The target was the tRNA threonylcarbamoyladenosine biosynthesis protein TsaE, from Alphaproteobacteria.

Target sequence: MSDAISYTLHLGTEADTMGLARKLAAAVPAGSLIALTGDLGAGKSTLARAFIRARLEDDMAEVPSPTFTLVQTYDCDDGVEIWHADLYRLTDPEEAYELGLDEARDEAICLIEWPDRMPDDWWNGALEITLEIAEQGARNATFKGNAARWQALIEKVAS

Starting minibinder: GKAELKALKQASRERNQVLMQQLVMLNASGDRSEAANAERERLKTELKALRAYNKYLREEIKAQ

Co-folded model of the target and the binder:
């Protein structure tokens, strides 16, 4: 794909990760799939929780890990749904269809952890956010995706 | 009312999670017996129905 974008943002503190989450929550539309990858302990859960709380406009919302429930869903006031999923336990990408994620990716905001387990063709429209541990407790967030779909959003959240 | 609709939606969401877990566990077991295949189809059918019901409840809550 000649129209791909890759952009890396430095996050000096956890507050920077939470700030990124709030900017993403404001910019990401329904029908979006966000694939979260990266180092163990790099802040993926912090980013996801902050995103969900910001989108719900509820800083006290409970955002439990979906590791055992597979999918947690949230209803935003504007009628948009958020699906927070952890695909680690999936043994076959077909299970993602059986769980209803195919419909969700067209209608909702999907935050997907362990996205390597999702169907390969779902990557075409996804925004991949990779969190990596950097020096002195900092993190790097790398955004990858189709430029026509994601470039304007990435520029907005990076500024 | 709206509170009743939200309670029904929460119950539907919890049921959906239970069924998702059952389906993934059944698939991971490798059991390919006729009984297991029938249970897979029952779980898939109920999951599809719950998704439709949840969508209906979401629309009813929004209309309130």
């Amino acid at each position: 794909m000649s129209d791909a974008i890759s952009y890396t943002l430095h996050l000096g503190t956890e507050a920077d990760t939470m700030g990124l989450a709030r900017k993403l929550a404001a910019a990401v539309p329904a029908g979006s799939l966000i694939a979260l990858t990266g180092d163990l302990g790099a802040g993926k859960s912090t980013l996801a929780r902050a995103f969900i709380r910001a989108r719900l406009e509820d800083d006290m919302a409970e955002v439990p890990s979906p590791t055992f429930t597979l999918v947690q869903t949230y209803d935003c006031d504007d009628g948009v749904e958020i699906w927070h999923a952890d695909l680690y336990r999936l043994t076959d990408p077909e299970e993602a269809y059986e769980l209803g994620l195919d419909e969700a990716r067209d209608e909702a905001i999907c935050l997907i952890e362990w996205p390597d387990r999702m169907p390969d063709d779902w990557w075409n429209g996804a925004l991949e956010i990779t969190l990596e541990i950097a020096e002195q407790g900092a993190r790097n967030a790398t955004f990858k995706g189709n430029a026509a779909r994601w470039q304007a959003l990435i520029e907005k959240v990076a500024s | 009312g709206k509170a009743e609709l939200k309670a029904l939606k929460q119950a539907s969401r919890e049921r959906n999670q239970v069924l998702m877990q059952q389906l993934v566990m059944l698939n991971a077991s490798g059991d390919r017996s006729e009984a297991a295949n029938a249970e897979r189809e029952r779980l898939k059918t109920e999951l599809k129905a719950l998704r439709a019901y949840n969508k209906y409840l979401r629309e009813e809550i929004k209309a309130q």

All structures and outcomes here were predicted by computer, and none was tested in the laboratory.

## Round 1: K55E

We began with K55E, on the binder's second helix, where Lys55 formed a salt bridge with the target's Glu107. Predicted affinity was lower. Glu55 found no lasting partner, and the binder's Arg58 lost its salt bridge to target Glu81. The charge reversal probably turned an attraction into a repulsion.

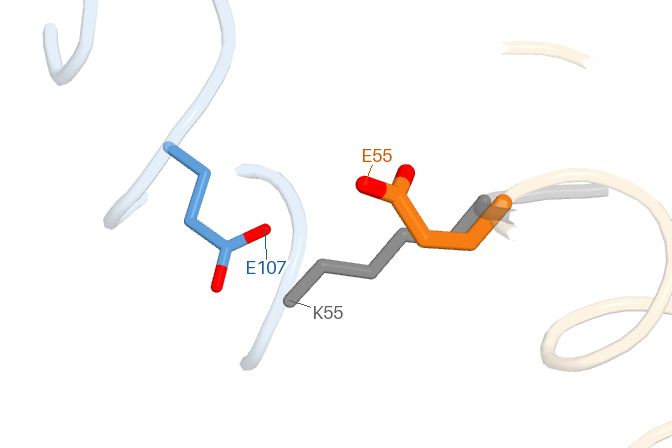
K55E is shown beside target Glu107, with the old side chain gray, the new one orange and target residues blue. The close-ups each come from a single predicted structure, whose polar contacts are dashed; the description keeps to bonds found in a majority of the models.

## Round 2: L23N

On the first helix, L23N replaced a leucine that rested against the target's Glu98. The change was predicted to impair binding severely. The binder could no longer be placed reliably, so we could only infer that a small polar amide lacked the packing surface this position needed.

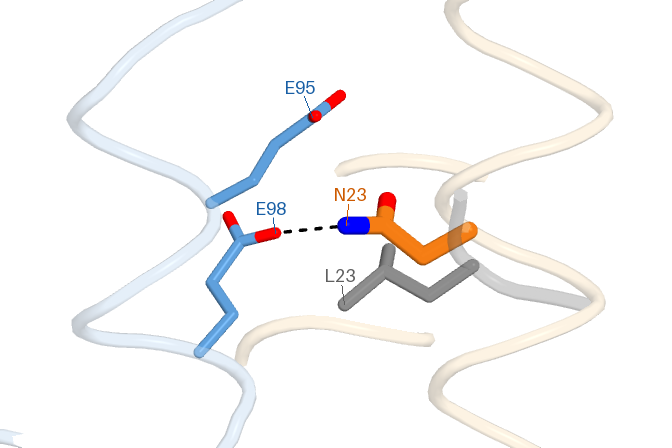
L23N is shown with target Glu95 and Glu98.

## Round 3: K44Y/L47R

K44Y/L47R changed two second-helix residues facing the target's Glu98: Lys44 lay against it and formed a salt bridge, while Leu47 only grazed it. Predicted affinity was much lower. No dependable bound arrangement emerged, and the loss could not be assigned to either change alone.

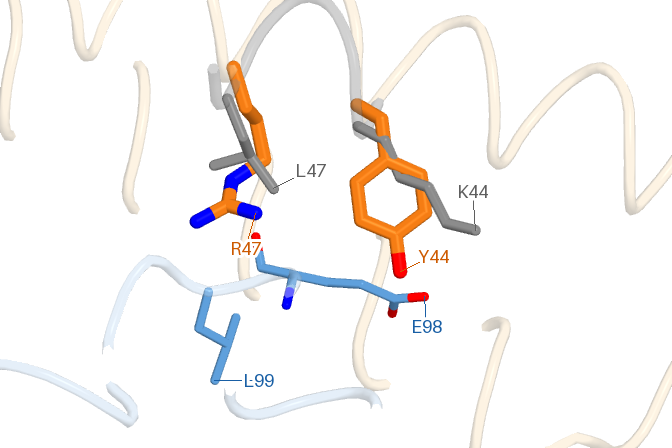
K44Y/L47R is laid onto the earlier design's pose, beside target Glu98 and Leu99.

## Round 4: Q17H

Next came Q17H. The binder's Gln17, on the first helix, touched the target's Thr69 and hydrogen-bonded to its Gln72 and the backbone of its Val71. Histidine was predicted to impair binding. The binder's placement became uncertain, perhaps because a rigid ring could not reproduce the hydrogen bonds of a flexible amide.

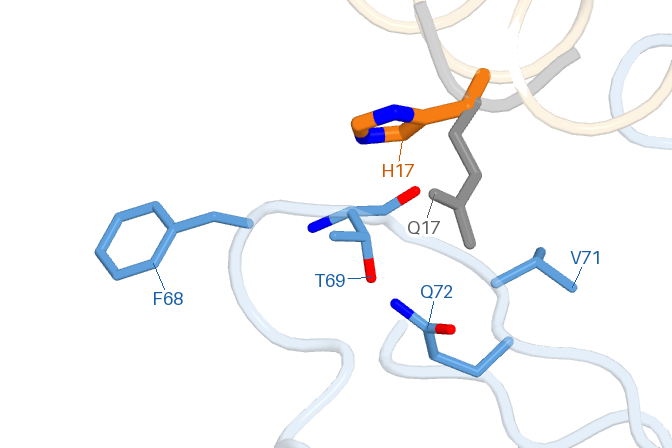
Q17H appears among target Phe68, Thr69, Val71 and Gln72.

## Round 5: N27R

N27R replaced a first-helix asparagine that sat against the target's Glu95 and hydrogen-bonded to it. Predicted affinity came out lower. There was no trustworthy pose to explain why, although arginine may have been too long for the spot despite its complementary charge.

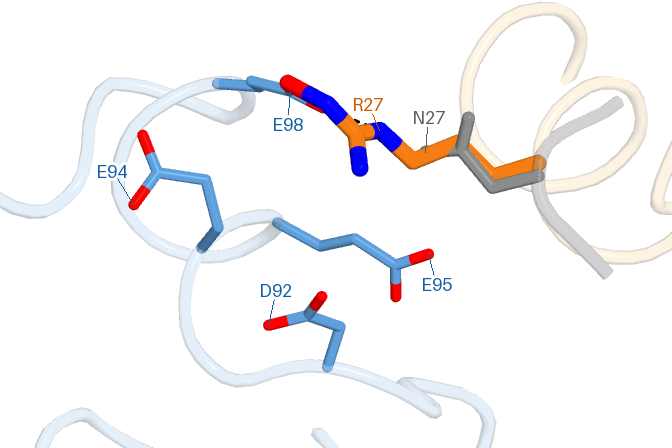
N27R is drawn with target Asp92, Glu94, Glu95 and Glu98.

## Round 6: M20F

M20F altered the first-helix methionine that nestled against the target's Val71 and Leu99. It was predicted to impair binding greatly, and the starting sequence remained the working design. The variant had no well-defined position on the target. Both side chains are hydrophobic, so shape was the likely problem: methionine can bend where a broad ring cannot.

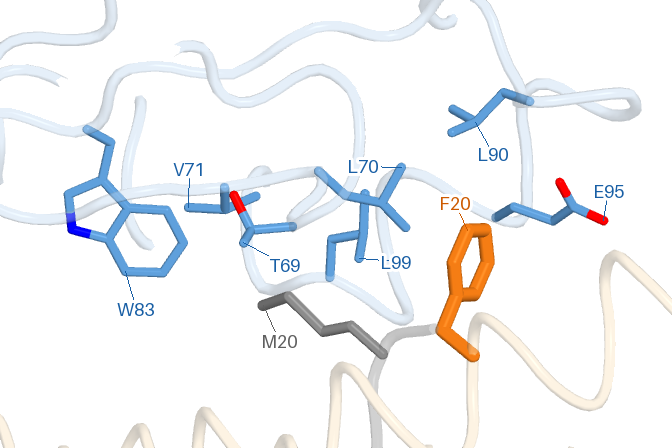
M20F is shown amid target residues including Leu70, Val71, Trp83 and Leu99.

## Round 7: L23Y

L23Y returned to the binder's Leu23 and its contact with target Glu98. Predicted affinity was higher, and the change entered the working design. Tyr23 lay against both Glu95 and Glu98 of the target, probably helping by covering their aliphatic portions with its ring. The binder's Gln21 and Val24 gained contacts with target Phe68 and Leu99, respectively, although its Lys44 lost the salt bridge to Glu98.

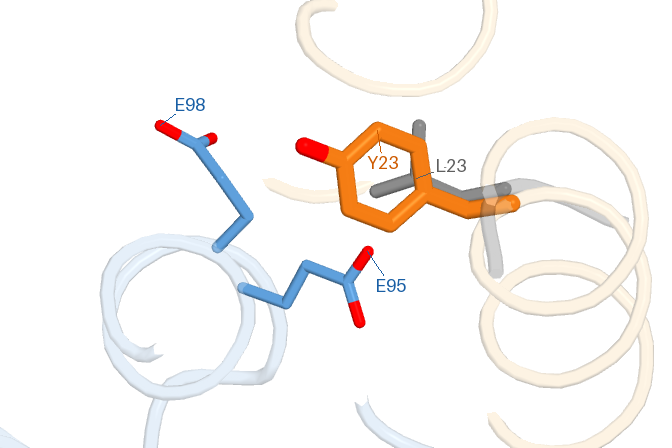
L23Y appears beside target Glu95 and Glu98.

## Round 8: L47M

L47M exchanged the second-helix leucine that just brushed the target's Glu98. Methionine was predicted to improve binding, so it joined Tyr23 in the working design. Met47 reached target Glu98 and Leu99 only lightly. Its flexibility may have eased the fit, but such faint contacts did not explain the gain.

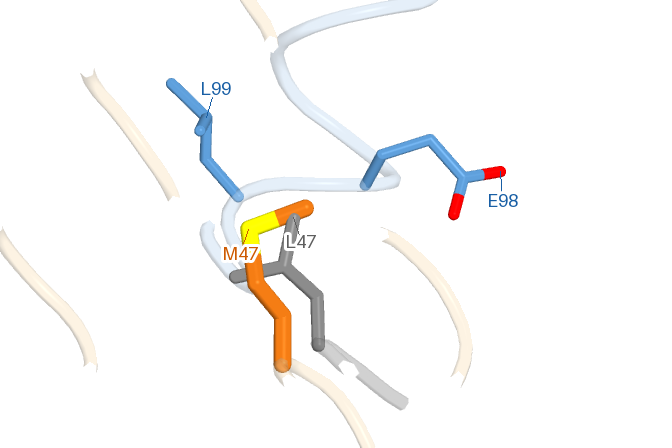
L47M is drawn with target Glu98 and Leu99.

## Round 9: V24A/R58E

V24A/R58E involved both helices. The binder's Val24 sat against target Leu70, Arg89 and Leu99, while its Arg58 lay along target Glu81 in a salt bridge. The pair gave much lower predicted affinity. Ala24 kept only the Leu70 contact, and Glu58 merely skimmed target Gly79. Lost packing, an acid placed near an acidic surface, or both could have been responsible.

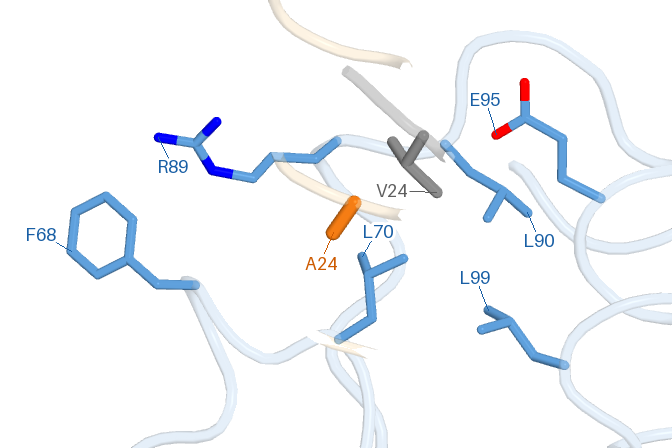
V24A is shown with target residues including Leu70, Arg89 and Leu99.

## Round 10: R58W

R58W changed only the binder arginine paired with target Glu81. Predicted affinity was about the same, and the working design kept Arg58. Trp58 spread over the target's Asp75, Gly79 and Glu81 and hydrogen-bonded to the Gly79 backbone. These contacts plausibly offset the loss of the Glu81 salt bridges from this position and from binder Arg13.

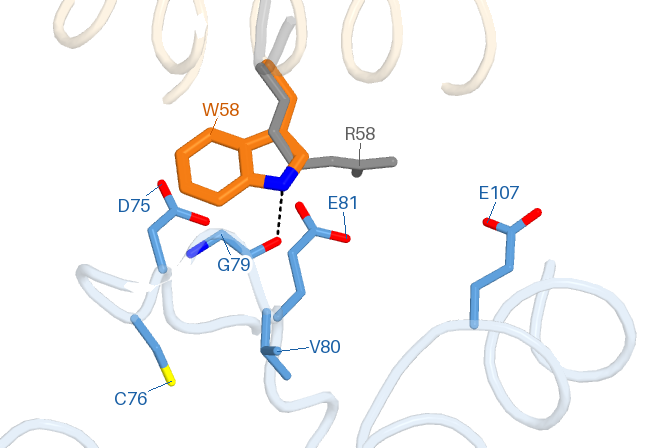
R58W appears with target residues including Asp75, Gly79 and Glu81.

## Round 11: Q17A/R51K

Before Q17A/R51K, the binder's Gln17 hydrogen-bonded to target Val71 and Gln72. Its Arg51, on the second helix, bonded to the backbone of target Glu98, touched Gly100 and paired with Glu103. Together the changes were predicted to impair binding sharply. Ala17 made no persistent contact, while Lys51 formed salt bridges with target Asp102 and Glu103 but lacked the backbone bond. Lost hydrogen bonds at either position may have been the cause.

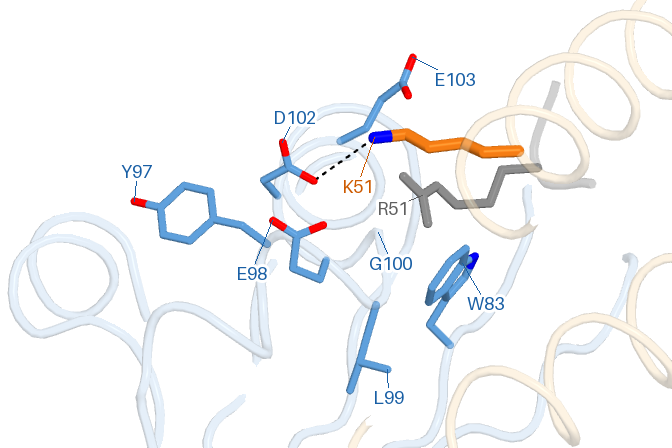
R51K is drawn with target residues including Glu98, Gly100, Asp102 and Glu103.

## Round 12: V24R

V24R replaced the binder valine lodged against target Leu70, Arg89 and Leu99. Predicted affinity was far lower. Arg24 still touched Leu70, bonded to the Arg89 backbone and formed a salt bridge with target Glu95. However, the binder's Gln17, Met20 and Gln21 lost contacts with target Gln72, Val71 and Phe68, respectively, suggesting that the long side chain had shifted the first helix.

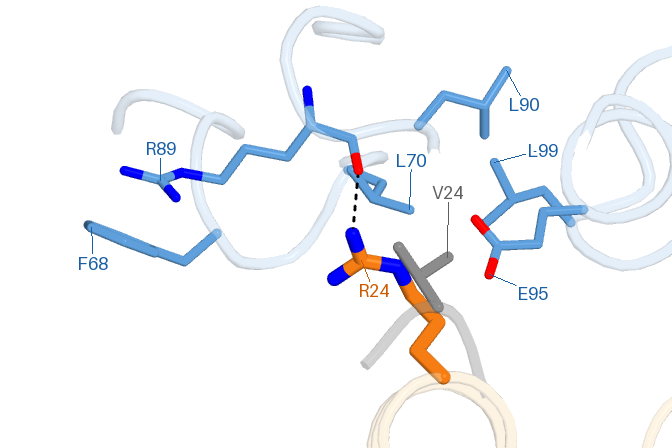
V24R is shown among target residues including Leu70, Arg89 and Glu95.

## Round 13: K62A

Near the end of the second helix, K62A shortened a lysine that scarcely reached the target's Gly79. The change was predicted to leave binding essentially unaltered and was not kept. Ala62 had no stable contact, so the lysine had probably contributed little.

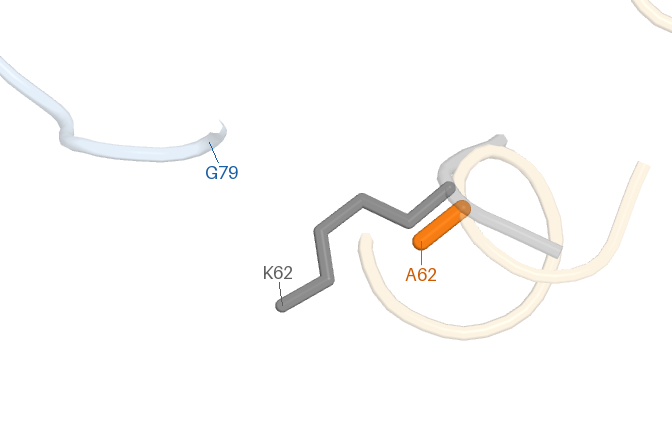
K62A appears with target Gly79.

## Round 14: K9D/N27S

K9D/N27S altered opposite ends of the first helix's binding face, where Lys9 formed salt bridges with target Asp75 and Glu81, and Asn27 hydrogen-bonded to target Glu95. The result was a much lower predicted affinity. Asp9 put a negative charge close to Asp75, and Ser27 hardly met Glu95. Repulsion and the missing polar contacts were both plausible causes, but could not be separated.

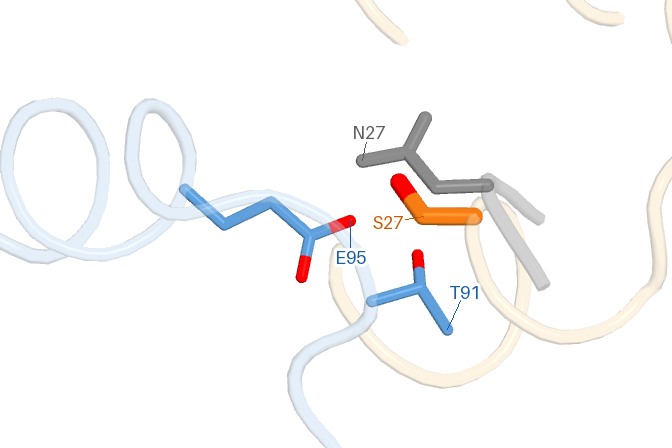
N27S is drawn beside target Thr91 and Glu95.

## Round 15: V24F

V24F put an aromatic ring where the binder's valine met target Leu70, Arg89 and Leu99. It was predicted to impair binding heavily. Phe24 contacted the target's Leu70, Leu90, Glu95 and Leu99, but the binder's Gln17, Met20 and Gln21 lost the same contacts as with arginine. Both glutamines now bonded to the backbone of target Thr69, again suggesting that extra bulk had displaced the helix.

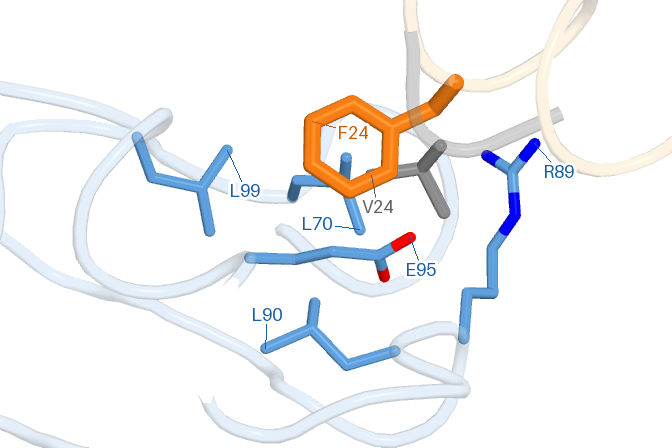
V24F is shown with target Leu70, Arg89, Leu90, Glu95 and Leu99.

## Round 16: M25D/K62L

M25D/K62L replaced the binder's Met25, a first-helix residue with no regular partner, and its Lys62, which lightly touched target Gly79. The pair was predicted to improve binding, and both entered the working design. Asp25 formed a salt bridge with target Arg89, and Leu62 settled against Gly79. Either new contact could have supplied the gain.

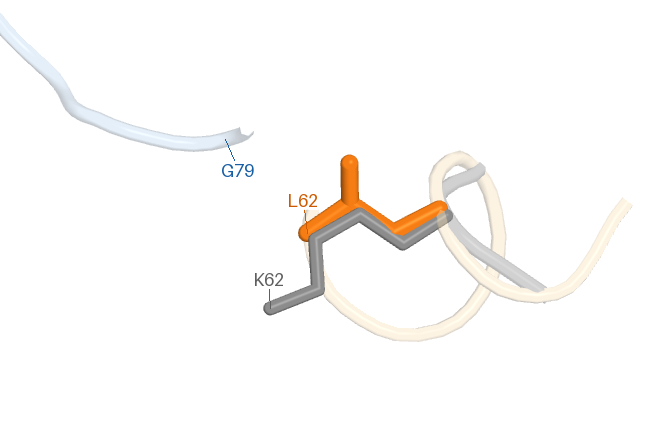
K62L is drawn beside target Gly79.

## The resulting design

The best design carried L23Y/M25D/L47M/K62L. Its interface was modelled with confidence, and its predicted affinity was far higher than that of the start.

Final sequence: GKAELKALKQASRERNQVLMQQYVDLNASGDRSEAANAERERLKTEMKALRAYNKYLREEILAQ

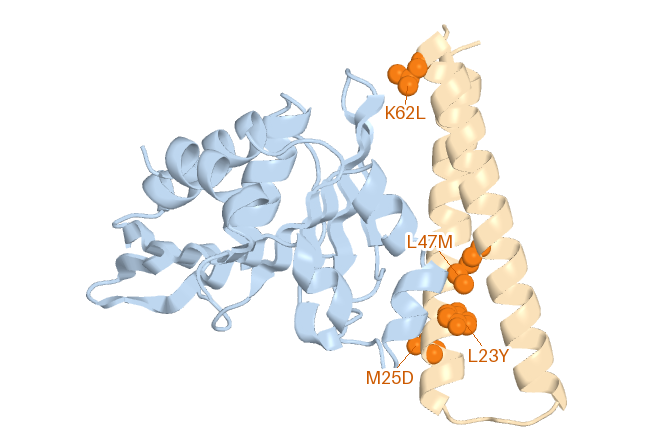
The whole final complex shows the target in pale blue and the binder in pale orange, with side chains that differ from the start as orange spheres.

So what did this target want? At the center, the predictions favored hydrophobic binder residues of moderate size: Met20 against target Val71 and Leu99, and Val24 against target Leu70 and Arg89. Alongside them, they favored a broad tyrosine at 23, covering target Glu95 and Glu98, and methionine over leucine at 47. The best design also retained the hydrogen bonds of Gln17, Asn27 and Arg51, although Arg51 was never changed alone.

Around that center, the favored binder met a largely acidic surface with positive charge: Lys9 and Arg13 faced target Asp75 and Glu81, and Lys55 faced target Glu107. Binder position 58 accepted arginine or tryptophan. An aspartate at 25, facing the target's basic Arg89, and a leucine at 62 were favored as a pair.

The predictions argued against phenylalanine at binder position 20, asparagine at 23, histidine at 17, arginine at 27 and an acid at 55. Acids at 9 and 58 and alanine at 24 were also suspect, though tried only in pairs. Large side chains at 24 were strongly disfavored, since they gained contacts of their own while their neighbors along the helix lost established ones.